The target is bacterial ribonuclease H.

Target sequence: MSTETSSMILVYTDGACLGNPGPGGYAALVLTGGAERIISGGDPCTTNNKMEMTAAIQALQALPVGSHVTVHSDSQYLVKGITEWLPTWKRRGWRTGDKKPVLNQPLWEHLEGLVAERTVTWSWVRGHAGHEENERVDGVANAEAEKARDDNSSRRSRADIGQGARLA

Starting minibinder sequence: QKELERLMKALNKFFDEQKDKALKKIEAMPGASSIEKSQMKADAMEKLDRKQQKLMMELQAAFAQ

Modelled complex:
Amino acid sequence: MSTETSSMILVYTDGACLGNPGPGGYAALVLTGGAERIISGGDPCTTNNKMEMTAAIQALQALPVGSHVTVHSDSQYLVKGITEWLPTWKRRGWRTGDKKPVLNQPLWEHLEGLVAERTVTWSWVRGHAGHEENERVDGVANAEAEKARDDNSSRRSRADIGQGARLA
Amino acid sequence: QKELERLMKALNKFFDEQKDKALKKIEAMPGASSIEKSQMKADAMEKLDRKQQKLMMELQAAFAQ
Repeated sequence: MSTETSSMILVYTDGACLGNPGPGGYAALVLTGGAERIISGGDPCTTNNKMEMTAAIQALQALPVGSHVTVHSDSQYLVKGITEWLPTWKRRGWRTGDKKPVLNQPLWEHLEGLVAERTVTWSWVRGHAGHEENERVDGVANAEAEKARDDNSSRRSRADIGQGARLA
Repeated sequence: QKELERLMKALNKFFDEQKDKALKKIEAMPGASSIEKSQMKADAMEKLDRKQQKLMMELQAAFAQ
């Protein structure tokens, strides 16, 4: 063990959503030794919290089981959810105290499964703290959200033309 | 469009502040166990998230007329 290199893996995640709910995007920067990889994507209708969670899920999914990884995020929802609130949600059968379903349960269960197979340290980073890695993932996530918005607008313009003519 | 974006940012900031206030208030409560506080914080966050999403959708609908 000590003679083979075990890389420290650093992950920086961000999610963006225009409208919240609305078109959104996610990005993760994965640093393994001297190599880097960006994982990103968009969603036509999502929330900022879903995109923050999706960024972490996609990054962890790309890593081998047993990895030692630090995930940096500016999402209080993601970091407190996975480190503090998840046991409460599970204990209550994924319902709030007023018996409404906990938001995003399938994503929380997926994330928990990935975390259970790895050694994950969560690091909350206040937004706009000036880290270059956070700025890169912010830019990519927003670009994905804008692409998703533009794709929606093309679809909506076709539908609006048809519907507008009938309503007028 | 710039007006809608400005209002969405303001609404998100308002809810960030409300979430921070709720978490601090619950943490400072005397007599509640740490498990009880964790339950209350999780519940408060869910309620605020639902309200935020509802108001955000209403704001966007007002600009889509």

All structures and effects on binding here are a prediction model's presumably reasonable guesses, not measurements.

What do A42L and A64L do to the starting binder? Both lie in its second helix, where A42 rests against target W85 and W89 and A64 has no steady contact.

Result: Predicted affinity is far lower, and the candidate cannot be placed reliably on the target. Leucine may be too large beside the tryptophans, though the edits are not tested separately. The starting design remains the template, the best design so far, on which each candidate is built.

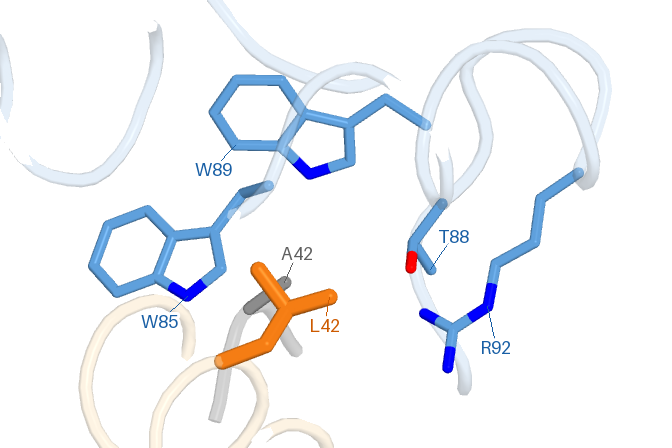
Binder edit A42L, with the old side chain gray, the new one orange, and target W85, T88, W89 and R92 blue. Here and below, any dashes link polar atoms that lie close in one sampled model; the text follows the consensus of the predictions, so the two can differ.

How does R50Y fare? This second-helix arginine lies against target K100 and L103 and hydrogen-bonds to the backbone of P101.

Result: Predicted affinity is higher, and R50Y enters the template. Tyrosine keeps the same contacts, perhaps holding them more steadily with its rigid ring. Elsewhere, binder M8 now meets target L18, binder D49 meets target L103, and binder Q60 hydrogen-bonds to the backbone of target P21.

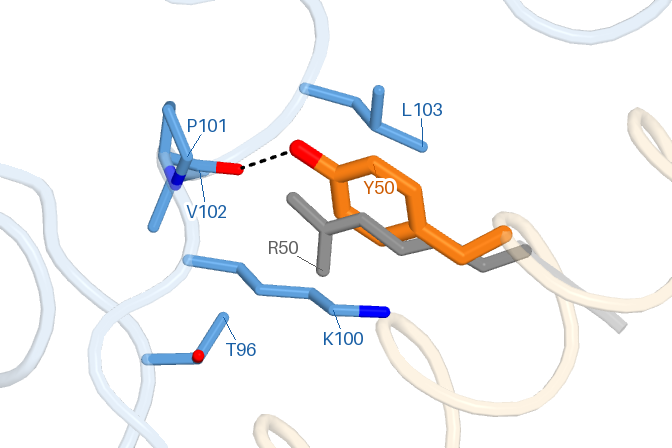
R50Y beside target T96, K100, P101, V102 and L103.

What follows from pairing S38N with M56Q? On the second helix, S38 hydrogen-bonds to the side chain and backbone of target E84, while M56 covers the target loop residues G19, N20 and P21.

Result: The candidate has much lower predicted affinity and no dependable binding position. Asparagine may not fit where serine does, or polar glutamine may cover the loop poorly.

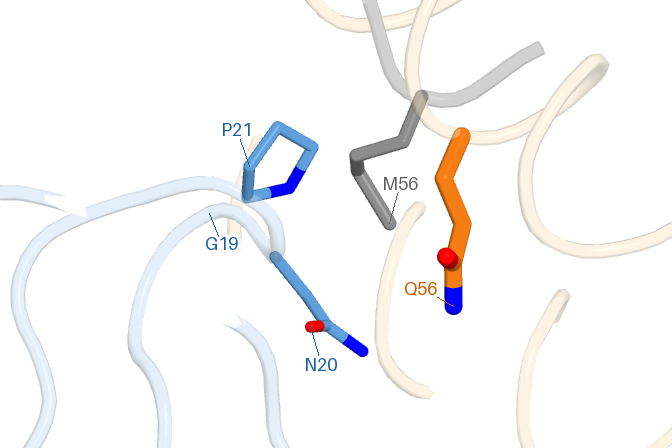
M56Q beside target G19, N20 and P21.

What is the effect of Q39E? The binder's glutamine, in the second helix, leans on target T88.

Result: Predicted affinity is far lower. Glutamate retains the T88 contact and adds salt bridges to target R91 and R92, so the contacts do not explain the loss.

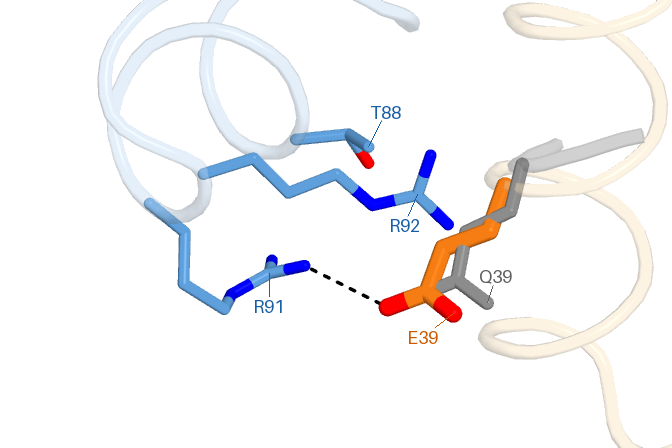
Q39E with target T88, R91 and R92.

How does Q53W compare with the template? Q53, in the second helix, only grazes target N20, P21, T47 and L103.

Result: Much lower affinity is predicted, and the binder's placement becomes uncertain. A lightly touching position is not necessarily roomy, and tryptophan may crowd the surrounding target loops.

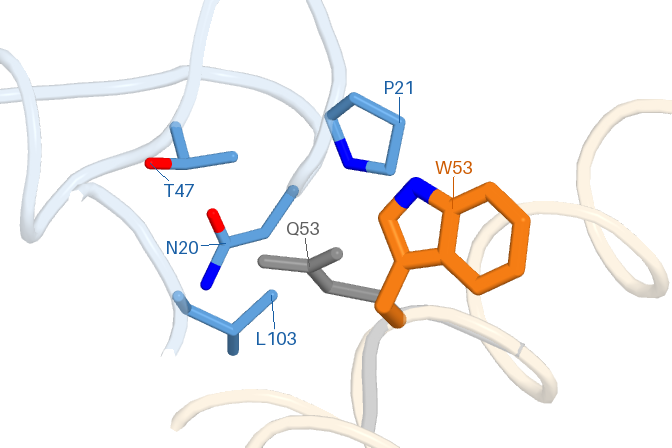
Q53W laid onto the template's pose, with target N20, P21, T47 and L103.

What happens with K19L in the first helix? The lysine makes only slight contact with target N49.

Result: Predicted affinity falls far below the template's, with no trustworthy model of the complex. The edit removes a positive charge and adds a hydrophobic side chain, but the faint original contact does not account for so large an effect.

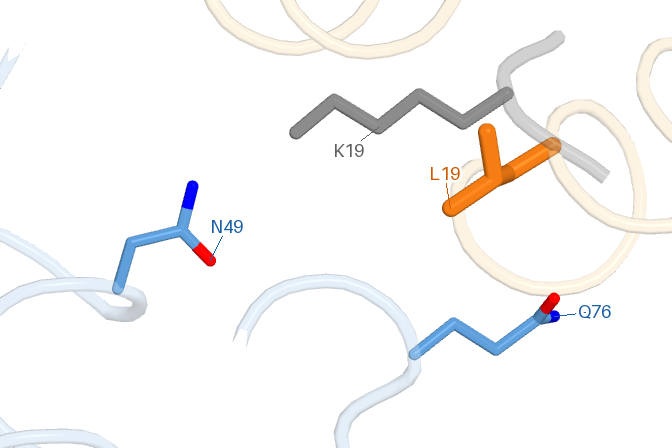
K19L near target N49 and Q76.

What comes of combining E5D with A42L? E5, in the first helix, forms a salt bridge with target R149, and A42 sits against target W85.

Result: This pair gives far lower predicted affinity, and no convincing arrangement emerges. The shorter aspartate may struggle to reach the arginine. Both candidates containing A42L fare badly, which suggests limited space there without isolating that edit.

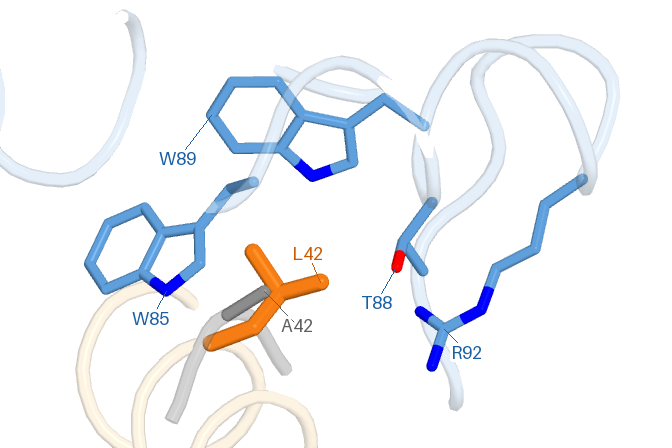
A42L among target W85, T88, W89 and R92.

How do D49T and Q53R act together in the second helix? D49 hydrogen-bonds to target N49 and touches L103, while Q53 brushes target N20, P21, T47 and L103.

Result: Affinity is predicted to be much lower, and the binding geometry is unresolved. Threonine may give up the hydrogen bond, or the long, charged arginine may fit poorly between the loops.

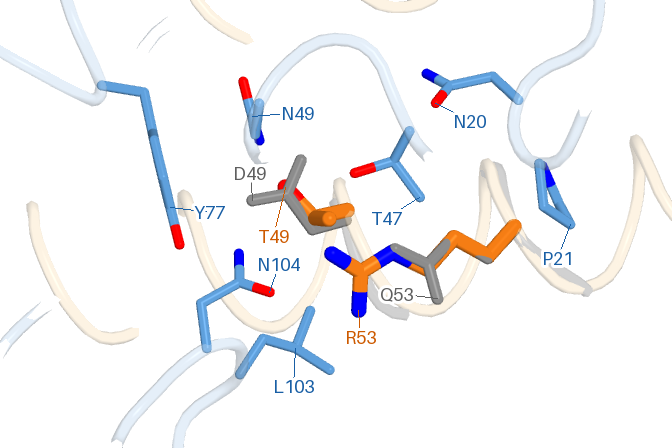
D49T and Q53R laid onto the template's pose, with target N20, P21, T47, N49, Y77, L103 and N104.

What does E46Q change? This second-helix glutamate nestles against target T96, V102 and L103 and hydrogen-bonds to the L103 backbone.

Result: Predicted affinity is lower. Glutamine keeps the hydrogen bond and the contacts with T96 and V102, but trades packing against L103 for target W89. A charged carboxylate is plausibly the stronger acceptor for that backbone bond.

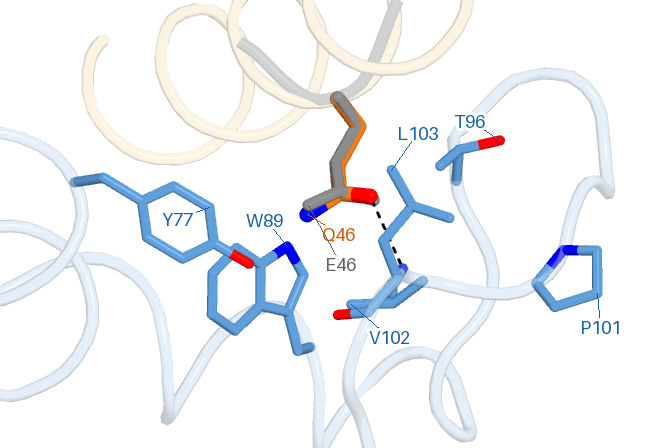
E46Q with target Y77, W89, T96, P101, V102 and L103.

Where do A28S and K41E lead? A28, in the first helix, has no lasting target contact. K41, in the second, touches target W85 and forms a salt bridge with E84, but lies near the target's positive K80.

Result: Predicted affinity is far higher, and both edits join the template. Binder E41 still touches W85 and now pairs with K80, while sitting near the like-charged E84. Binder E27 also gains a salt bridge to K80, although binder S38 loses its packing against E84. Since S28 makes no steady contact, better charge pairing around K80 is the likelier cause, but neither edit is tested alone.

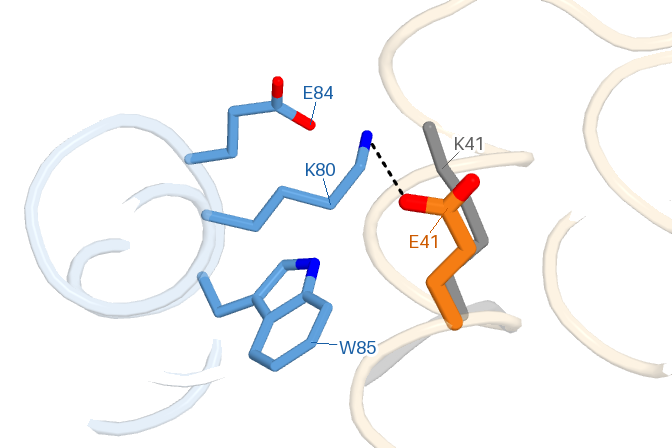
K41E facing target K80, E84 and W85.

What about M8Q together with M45Y? M8, in the first helix, lies against target G19, and M45, in the second, against target W85.

Result: The candidate shows higher predicted affinity and becomes the template. Q8 keeps the G19 contact. Y45 touches both target Y77 and W85 and hydrogen-bonds to N49, suggesting that a ring with a polar tip suits this patch. Binder L23 also reaches W85, while binder K24 comes near the like-charged target R126 and binder Q60 loses its bond to target P21.

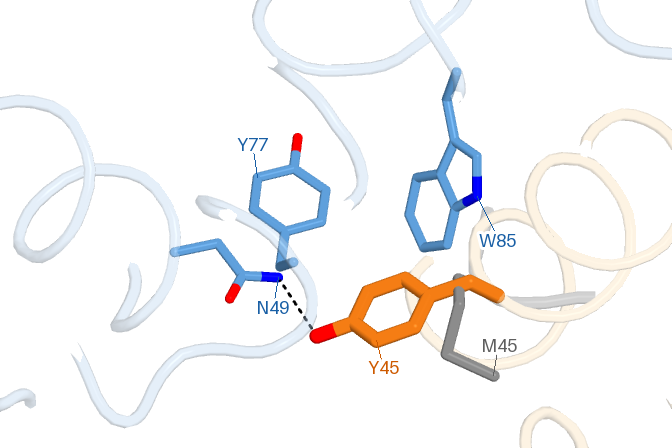
M45Y beside target N49, Y77 and W85.

How does the template respond to S38A and Y45M? S38 hydrogen-bonds to target E84, and Y45 engages target N49, Y77 and W85.

Result: Far lower affinity is predicted. Alanine touches E84 without a hydrogen bond, and methionine retains only W85. Binder M57 also leaves target P21, and binder K24 is no longer close to target R126. The lost hydrogen bonds and aromatic packing probably matter, though each edit's share is unknown.

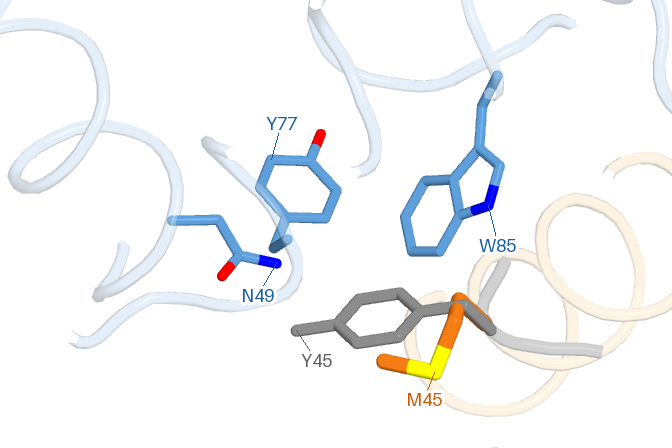
Y45M beside target N49, Y77 and W85.

What difference does M56F make? The binder's methionine spans target G19, N20 and P21.

Result: Predicted affinity comes out lower. Phenylalanine keeps G19 and N20 but misses P21, and binder Y45 loses its hydrogen bond to target N49. A flexible chain may follow this loop better than a flat ring.

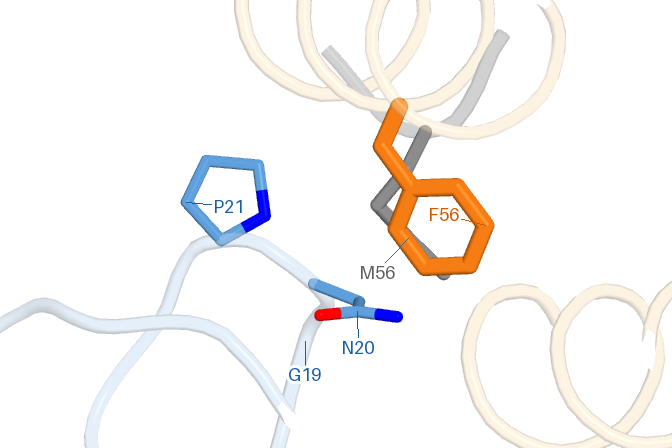
M56F against target G19, N20 and P21.

What happens when E41L accompanies D43F? E41 contacts target K80 and W85, forming a salt bridge with the first and a hydrogen bond with the second, near the like-charged E84. D43, on the same helix, pairs with target R92 and hydrogen-bonds to the G97 backbone.

Result: Predicted affinity is much lower, and the candidate finds no reliable position. Neither hydrophobic side chain can form those salt bridges or hydrogen bonds, which probably explains the loss.

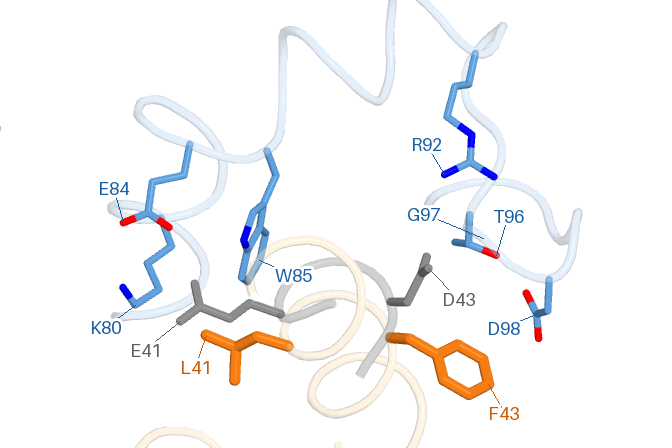
E41L and D43F with target K80, E84, W85, R92, T96, G97 and D98.

How do Q8F and Y50L fare? Q8 touches target G19, while Y50 rests on target K100 and L103 and hydrogen-bonds to the P101 backbone.

Result: The edits leave predicted affinity far lower. F8 still touches G19, but L50 keeps only L103. Binder S38 and Y45 lose their hydrogen bonds, and binder D43 exchanges its salt bridge for contact with target T96. Leucine's shorter reach may loosen the wider interface, although F8 could contribute.

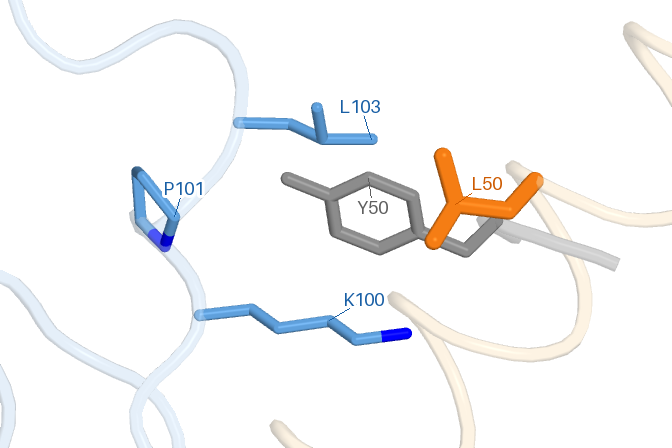
Y50L near target K100, P101 and L103.

What does Y45S do on its own? The binder's tyrosine lies against target Y77 and W85 and hydrogen-bonds to N49.

Result: Lower affinity is predicted. Serine touches only W85, binder E41 loses its hydrogen bond to that tryptophan, and binder D49 parts from target L103. A hydroxyl alone seems insufficient without the ring's reach and surface.

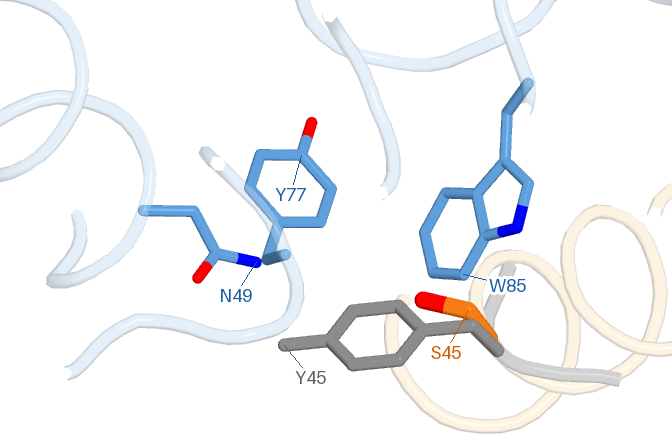
Y45S beside target N49, Y77 and W85.

What is the effect of N12Y with Q60M? N12, in the first helix, skims target C17, G19 and N20, and Q60, in the second, lightly touches target G19 and P21.

Result: Predicted affinity is lower. Y12 meets target N20 and N48 and hydrogen-bonds to the latter, while M60 settles against target P21. These added contacts leave the decline unexplained.

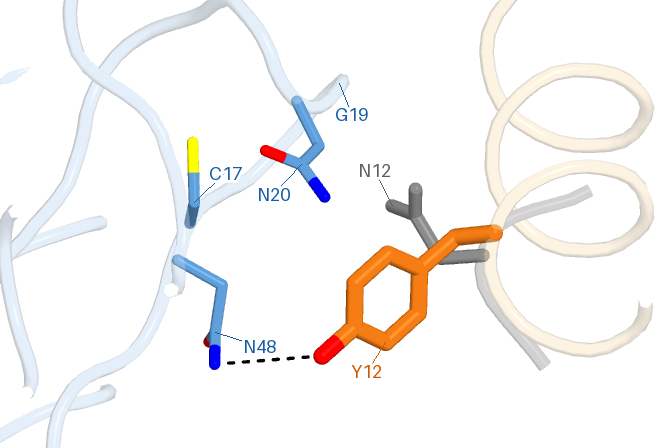
N12Y near target C17, G19, N20 and N48.

The best design overall carries M8Q, A28S, K41E, M45Y and R50Y. Its predicted affinity is far higher than the starting design's, and its interface is modelled with confidence.

Final sequence: QKELERLQKALNKFFDEQKDKALKKIESMPGASSIEKSQMEADAYEKLDYKQQKLMMELQAAFAQ

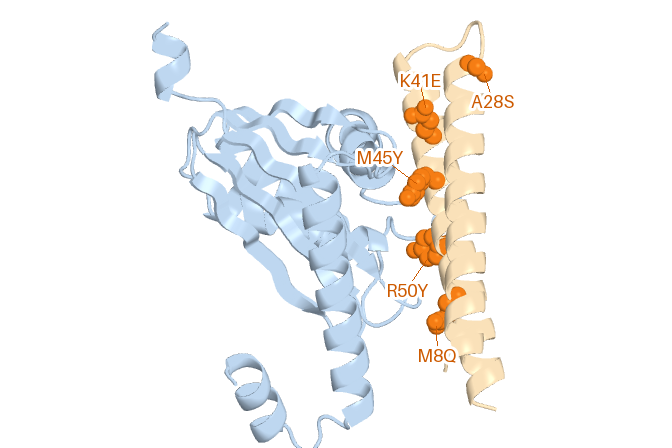
The whole final complex, with the target pale blue, the binder pale orange and side chains that differ from the start as orange spheres.

The predictions favor a binder whose second helix carries most of the interface. Tyrosine suits binder position 45, against target N49, Y77 and W85, and position 50, along the target's K100 to L103 loop, combining packing with a hydrogen bond at each. Acidic side chains appear to suit binder positions 27 and 41 opposite target K80, 43 opposite R92, and 46 at the L103 backbone. Flexible methionine is preferred to phenylalanine at binder position 56, over the target's G19 to P21 loop. Paired edits suggest, less firmly, keeping the binder's small A42 and polar E5, S38 and D49.

The predictions disfavor bulky replacements for binder Q53, leucine in place of K19, and glutamate in place of Q39. They also caution against choosing an edit for its new contacts alone, since added salt bridges or hydrogen bonds can accompany lower predicted affinity.